Antibody substitutions against a bacterial KfrB domain-containing protein

The binder covers a surface of β-strands and neighbouring loops on a bacterial KfrB domain-containing protein. Leucine, methionine and valine side chains form a nonpolar patch there, with polar and charged residues nearby.

Target sequence: MKQRVLVMNGQRLLQNEQGGQWATSKVDKAGVIKPGIYDIYLAGDADKAKTYAGVIVHADGVSVYQQVGKTLIKHAASDFAKVPGTGIDTSVSYEDGQAHSSSASVKQGRKLSR

Starting antibody Fv: VH: EVQLVESGGGLVQPGRSLRLSCTASGFTFSKYWMSWVRQAPGKGLEWVAEIRDKDDDYHTEYAESVKGRFTISRDDSKSIVYLQMNSLRTEDTALYYCTRKQFPSGDPGLGDDDNMAVWGKGTTVTVSS VL: DIQMTQSPSSVSASVGDRVTITCRASQSIIEILNWYQQKPGKAPKLLIYAASSLQSGVPSRFSGSGSGTDFTLTISSLQPEDFASYFCQQAYEYPSTFGGGTKVEME

Structure prediction before any mutation:
Amino acid sequence: MKQRVLVMNGQRLLQNEQGGQWATSKVDKAGVIKPGIYDIYLAGDADKAKTYAGVIVHADGVSVYQQVGKTLIKHAASDFAKVPGTGIDTSVSYEDGQAHSSSASVKQGRKLSR
Amino acid sequence: EVQLVESGGGLVQPGRSLRLSCTASGFTFSKYWMSWVRQAPGKGLEWVAEIRDKDDDYHTEYAESVKGRFTISRDDSKSIVYLQMNSLRTEDTALYYCTRKQFPSGDPGLGDDDNMAVWGKGTTVTVSS
Amino acid sequence: DIQMTQSPSSVSASVGDRVTITCRASQSIIEILNWYQQKPGKAPKLLIYAASSLQSGVPSRFSGSGSGTDFTLTISSLQPEDFASYFCQQAYEYPSTFGGGTKVEME
């Protein structure tokens, strides 16, 4: 089943392909995710020797999907002690197979969305 | 059936104020982001203002041309969106549409009508000396 | 602001014709473009969102394509109820902006 994230109008839409059309299964705030289409079904597996910085566009019980530049990176959710939140700009690195995440930036006292 | 009905338009002199109302029915109003779009005579559509739901603290956005003069607000208990228009100018003359965003906050609605953009028929504002 | 240029401004067509309407953005909006239909005295109706995603309940004769700056709405076989005005909207950034519209009229 092909799955994508559509970000428009400040909203993040999780969509599944059904009969050549996209059906929306979840709607929430985009956070800092730029408007666009994120084809998470095409994401490449993370190289655990690297550190990745970018926004988390989707996370489920199995995978965490991160936009790094023009590339979608898929991390295993089981590698995290705590799965990072969607819509948050995040740095992900690995130590002994364990994923560690931290927020890439913080603007105290502001609510940002687009 | 999902409906948006605008009211409160009319003829006013420059510098005066007017408040538009948009009464919503047929959907869970409190879950949707709402906006105003206007169309001046002989011109294209212009987005004016937007207000989000309670979960986003009723965040608002405005077109630069109306910022500081117009205020969008909502009353979830009455399912009404307002546009308070102060210091009106002749260039504010337009047909004003109330609009509902395509998708509700949180889980998508179950019906087709719950996941579509909805516009009203509009209310006319004329600002003339 | 992102300017949307729509063409043609009008087209005369007959039932059964293929109609193509174009919209150009002044800068890339990736695929975050919507198409609306509006009949005289009626509220606009969403047809296509995100360039090519068909809104539920819209006939399959309507299709959208494009990315970046150039977008197309196609009606594959015009029906009597399709005589209307059509306009595009970018939903990529504030302020959201609209094309000038295309009136599709009976020949």

Binder residues are marked HC (heavy chain) or LC (light chain), with sequential numbering along each chain. Every structure and outcome here is computed, so judgments of binding describe modelled interfaces untested by experiment. Each candidate is compared with the parent sequence, meaning the best design so far.

1. HC Lys101 rests against target Asn9, and LC Ile32 against target Met8, Pro35 and Gly36. What does HC K101T + LC I32Q do?

Result: Predicted binding is far weaker, and no reliable pose emerges. Polar glutamine may suit the nonpolar patch poorly, but the two effects cannot be separated.

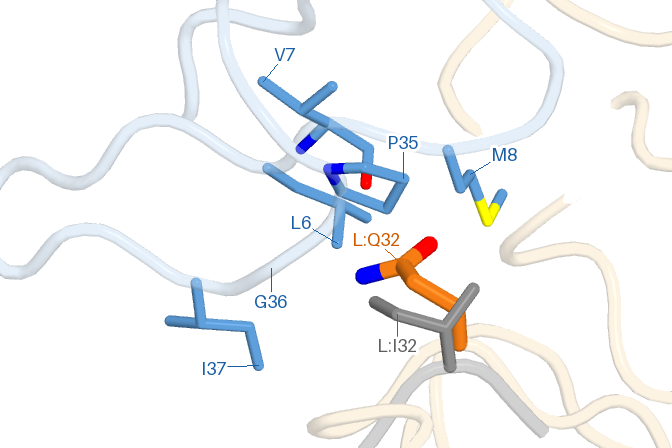
LC I32Q overlaid on the parent pose, with the old side chain gray, the new one orange and target residues, including Met8, Pro35 and Gly36, blue. Here and below, any dashes link polar atoms that lie close in one sampled model; only those that persist from model to model count as bonds in the text.

2. HC Asp55 only grazes target Lys29. How does an aromatic ring fare here, in HC D55F?

Result: The candidate ranks about the same. The phenylalanine finds no lasting partner. HC Asp56 loses its packing against target Lys29, while LC Ala91 gains a backbone hydrogen bond with target Asn9. The old aspartate apparently contributes little in this pose.

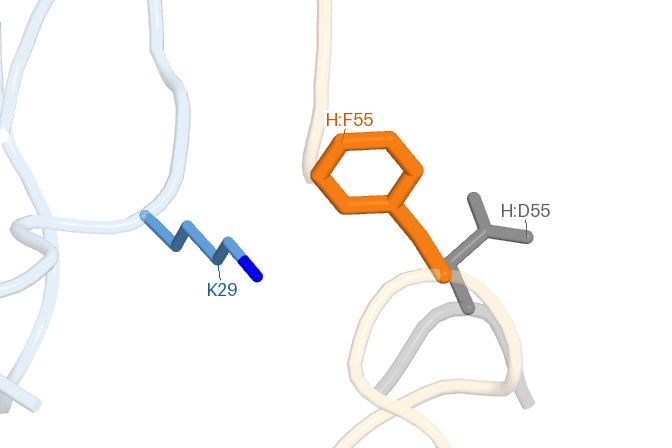
HC D55F beside target Lys29.

3. HC Gly106 shares a backbone hydrogen bond with target Val27, whereas LC Tyr94 has no regular contact. What follows from HC G106V + LC Y94D?

Result: Predicted binding is essentially unchanged. The valine merely brushes target Val27, and the aspartate stays unengaged. Other contacts lapse, including the hydrogen bond from HC Phe103 to target Gln11, but LC Ala50 meets target Ile37, perhaps compensating.

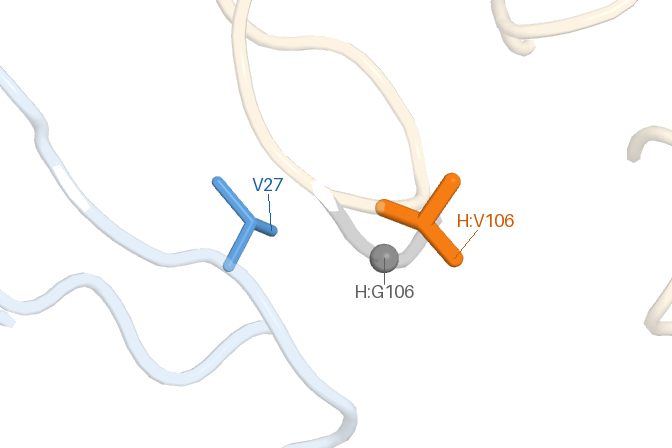
HC G106V beside target Val27.

4. HC Asp56 forms a salt bridge with target Lys29, and LC Tyr94 still lacks a partner. What about two arginines, HC D56R + LC Y94R?

Result: This is a far poorer predicted binder, and its placement is uncertain. Repulsion between HC Arg56 and target Lys29 is plausible, although the other arginine may contribute.

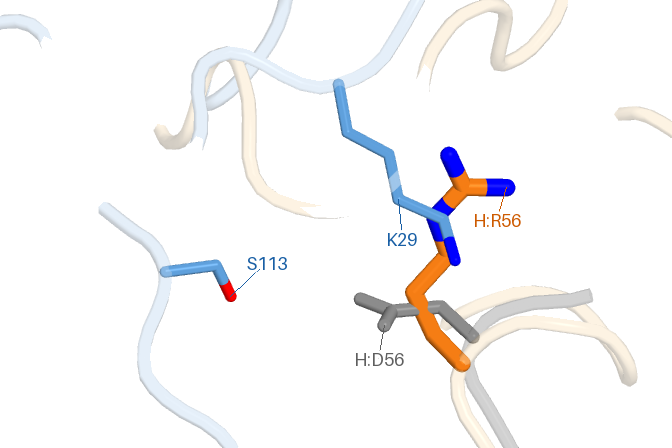
HC D56R overlaid on the parent pose, with target Lys29 and Ser113.

5. HC Phe103 nestles among target Met8, Leu13, Thr24 and Val27 and makes a backbone hydrogen bond to Gln11. LC Glu93 has no persistent contact. Where does HC F103N + LC E93W rank?

Result: It ranks far lower, with no dependable pose. Small, polar asparagine probably cannot replace the ring's packing, though the tryptophan's part is unknown.

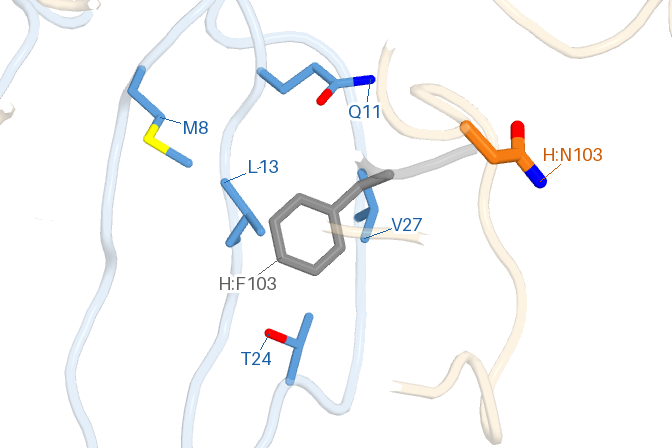
HC F103N overlaid on the parent pose, among target Met8, Gln11, Leu13, Thr24 and Val27.

6. Suppose that ring, in the same largely nonpolar site, is replaced on its own. What does HC F103E do?

Result: The candidate is predicted to bind worse. Glutamate only skims target Gln11 and Val27, although LC Ala91 gains a backbone hydrogen bond with target Asn9. The likely cost is exchanging hydrophobic packing for a charge that prefers water.

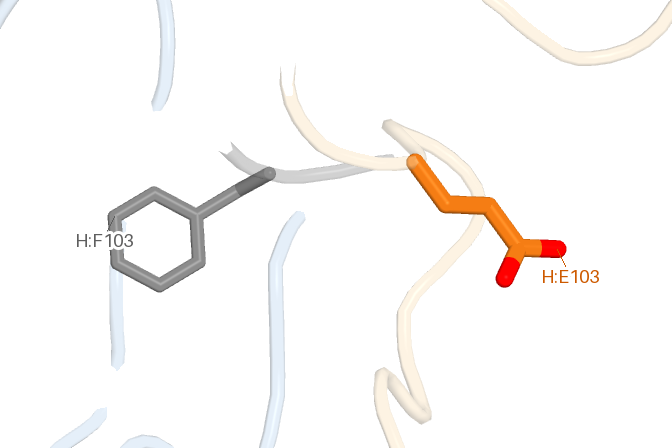
HC F103E, with the parent binder overlaid on the candidate's pose.

7. HC Lys101 lies against target Asn9, while HC Asn115, also in CDR-H3, has no settled contact. How does HC K101G + HC N115D compare?

Result: Predicted binding is much weaker, and the binder cannot be placed with confidence. Glycine may loosen the long loop, or the added negative charge may disturb its shape.

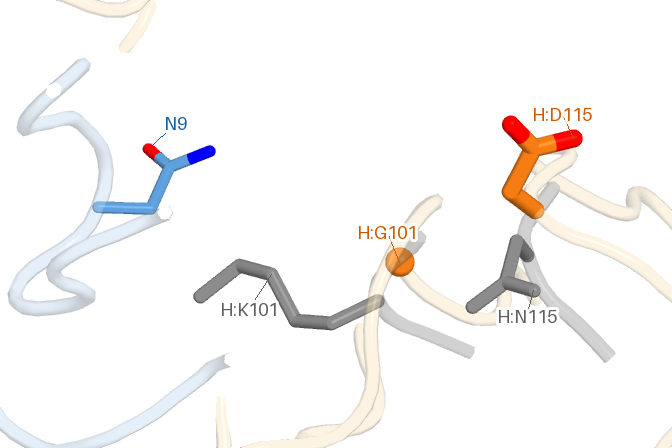
HC K101G + HC N115D, with target Asn9.

8. HC Asp56 pairs with target Lys29, and HC Phe103 occupies the patch around target Leu13 and Val27. What comes of HC D56L + HC F103W?

Result: The candidate ranks far lower and yields no trustworthy pose. Leucine cannot form a salt bridge, and tryptophan may be too bulky for the site. Either could be responsible.

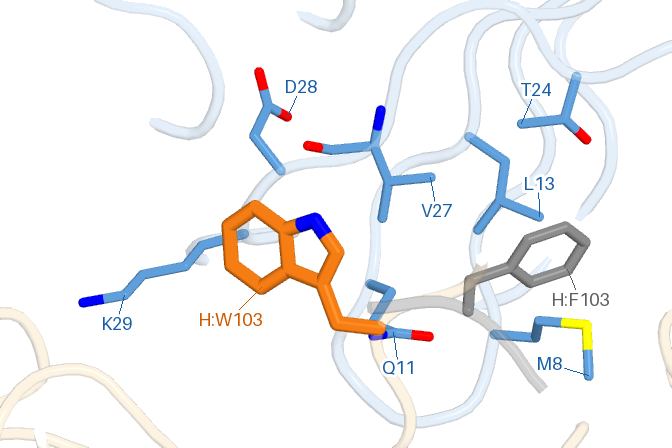
HC F103W among target residues including Met8, Leu13, Thr24 and Val27.

9. LC Glu93 in CDR-L3 makes no sustained contact. Does removing its charge with LC E93Q matter?

Result: The ranking hardly moves. Glutamine is equally unengaged, which probably explains the tolerance, although HC Asp56 loses its packing against target Lys29.

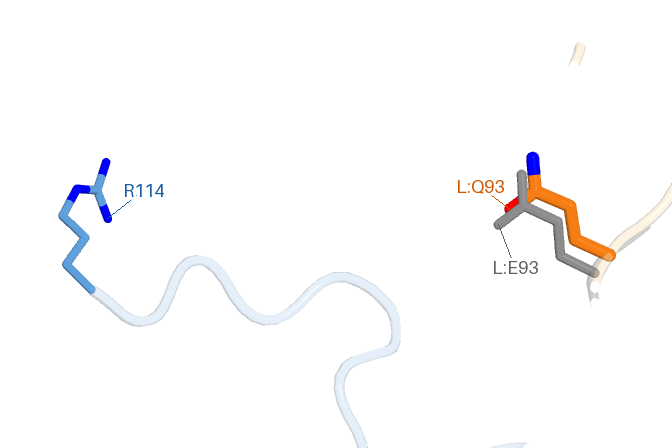
LC E93Q, with target Arg114.

10. LC Leu54 in CDR-L2 lightly touches target Gln21. What happens with the smaller, polar side chain of LC L54T?

Result: The candidate is predicted to bind about as well as the parent sequence. Threonine keeps the same faint contact, suggesting that this position bears little load.

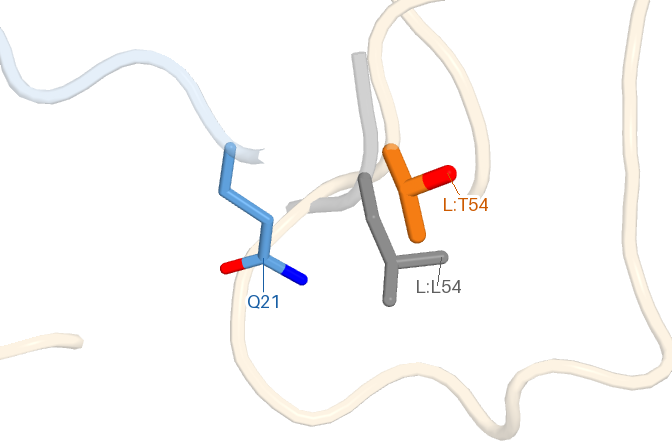
LC L54T beside target Gln21.

11. LC Ile30 in CDR-L1 just reaches target Pro35. What does an acid do here, in LC I30D?

Result: Predicted binding is stronger, and this candidate becomes the parent sequence. The aspartate forms a salt bridge with target Lys34. Trading a marginal nonpolar contact for a complementary charge probably explains the gain.

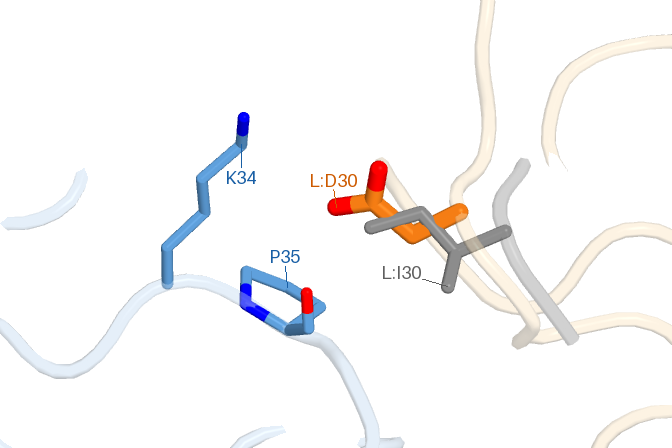
LC I30D, with target Lys34 and Pro35.

12. LC Ala50 now sits against target Leu6 and Ile37, and LC Ala91 grazes target Met8 and Asn9. How does enlarging both, LC A50D + LC A91I, turn out?

Result: It is a much poorer predicted binder, with no convincing pose. Aspartate may bury a charge against nonpolar residues, while branched isoleucine may crowd the interface.

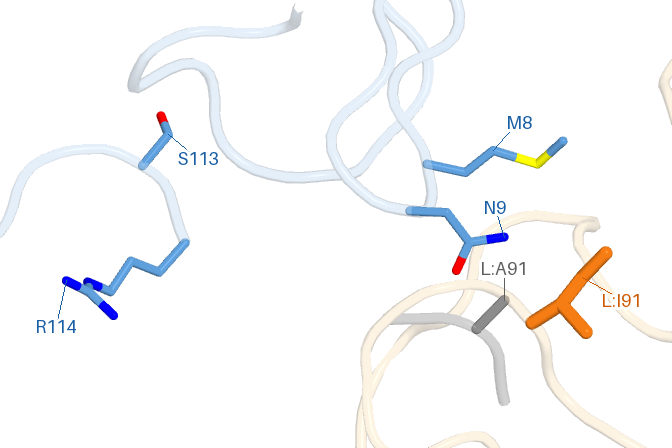
LC A91I, with target Met8, Asn9, Ser113 and Arg114.

13. What if LC Ala91, with its light touch on target Met8 and Asn9, loses its methyl group through LC A91G?

Result: Predicted binding stays level, so alanine is retained. Glycine makes a backbone hydrogen bond with target Asn9. That bond also appears in candidates 2 and 6 without an overall gain, so it seems to count for little.

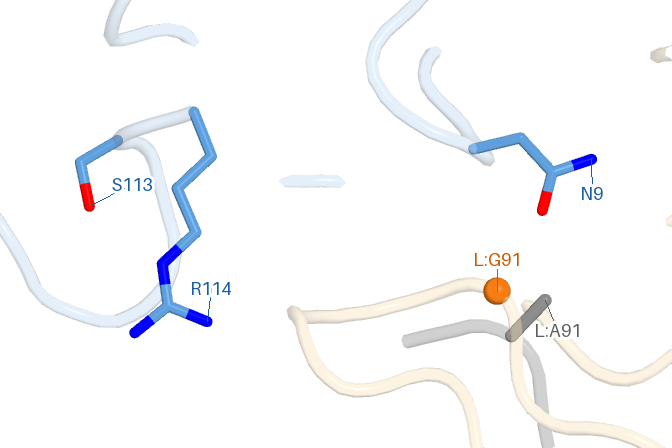
LC A91G, with target Asn9, Ser113 and Arg114.

14. HC Ser105 brushes target Gln11 and Val27, and LC Ile32 covers target Met8, Pro35 and Gly36. What is the effect of HC S105K + LC I32M?

Result: The candidate ranks lower, and the binder shifts. Lysine scarcely reaches target Val27, while methionine exchanges target Pro35 for Leu6. Salt bridges appear from HC Asp53 to target Lys29 and from LC Glu31 to target Arg4, but HC Phe103 gives up target Met8 and Thr24 while packing against Gln11. Altered packing or the added positive charge could be the cost; the contacts do not settle it.

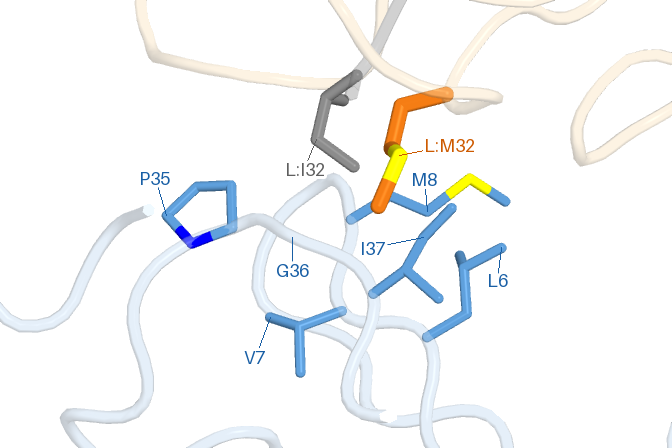
LC I32M among target residues including Leu6, Met8, Pro35 and Gly36.

15. HC Lys101 contacts target Asn9, and HC Ser105 lightly touches target Gln11 and Val27. Where does HC K101P + HC S105E land?

Result: It ranks higher, and both substitutions are kept. In a shifted pose, proline makes a backbone hydrogen bond to target Asn9, and glutamate lies against target Asp28. HC Trp33 reaches target Gly109, HC Glu50 pairs with target Arg110, and HC Asp53 bridges to target Lys29 as HC Asp56 lets go. HC Phe103 again loses target Met8 and Thr24, so that loss alone is unlikely to explain candidate 14. Since two neighbouring acids are not obviously favorable, the gain may come from proline shaping the loop or from a more negative binder facing basic residues. Neither substitution can be credited alone.

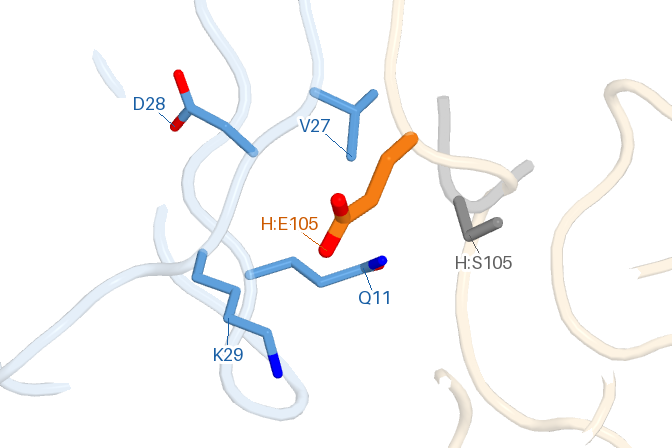
HC S105E, with target Gln11, Val27, Asp28 and Lys29.

The best design overall is candidate 15, carrying HC K101P + HC S105E + LC I30D. It ranks far higher than the start, although its predicted interface is only moderately confident.

Final sequence: VH: EVQLVESGGGLVQPGRSLRLSCTASGFTFSKYWMSWVRQAPGKGLEWVAEIRDKDDDYHTEYAESVKGRFTISRDDSKSIVYLQMNSLRTEDTALYYCTRPQFPEGDPGLGDDDNMAVWGKGTTVTVSS VL: DIQMTQSPSSVSASVGDRVTITCRASQSIDEILNWYQQKPGKAPKLLIYAASSLQSGVPSRFSGSGSGTDFTLTISSLQPEDFASYFCQQAYEYPSTFGGGTKVEME

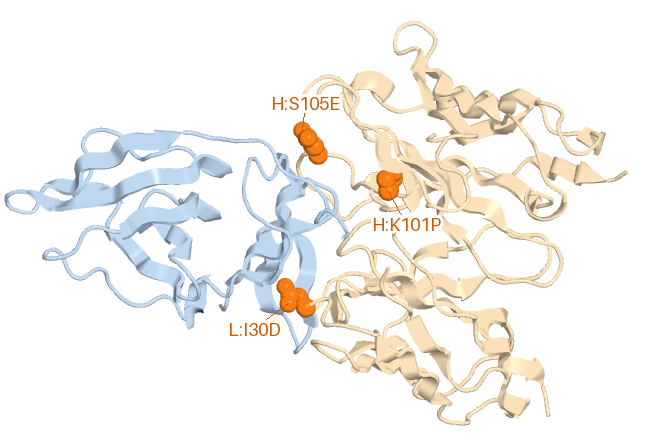
The final complex, with the target pale blue, the binder pale orange and the side chains of HC K101P + HC S105E + LC I30D as orange spheres.

What, then, does this target want? At the centre, the predictions favor nonpolar packing: HC Phe103 on target Leu13 and Val27, with LC Ile32, LC Tyr49 and the small LC Ala50 over the patch around target Leu6 and Met8. The evidence is clearest for the phenylalanine. In CDR-H3, they also favor HC Pro101 together with HC Glu105.

Around that centre, they favor acids facing basic residues. HC Asp53 and HC Asp55 pair with target Lys29, and HC Glu50 with target Arg110. LC Asp30 improves predicted binding when introduced, although its bridge to target Lys34 is not among the final contacts. In the final pose, LC Ala91 through LC Tyr94 also engage the target's tail from Arg110 to Ser113, so their earlier tolerance may no longer hold.

The predictions disfavor an acid in place of HC Phe103. Less certainly, because these substitutions come in pairs, they disfavor other replacements of that ring or of LC Ile32, threonine or glycine at HC position 101, arginine or leucine at HC position 56, lysine at HC position 105, and charge or bulk at LC Ala50 and LC Ala91.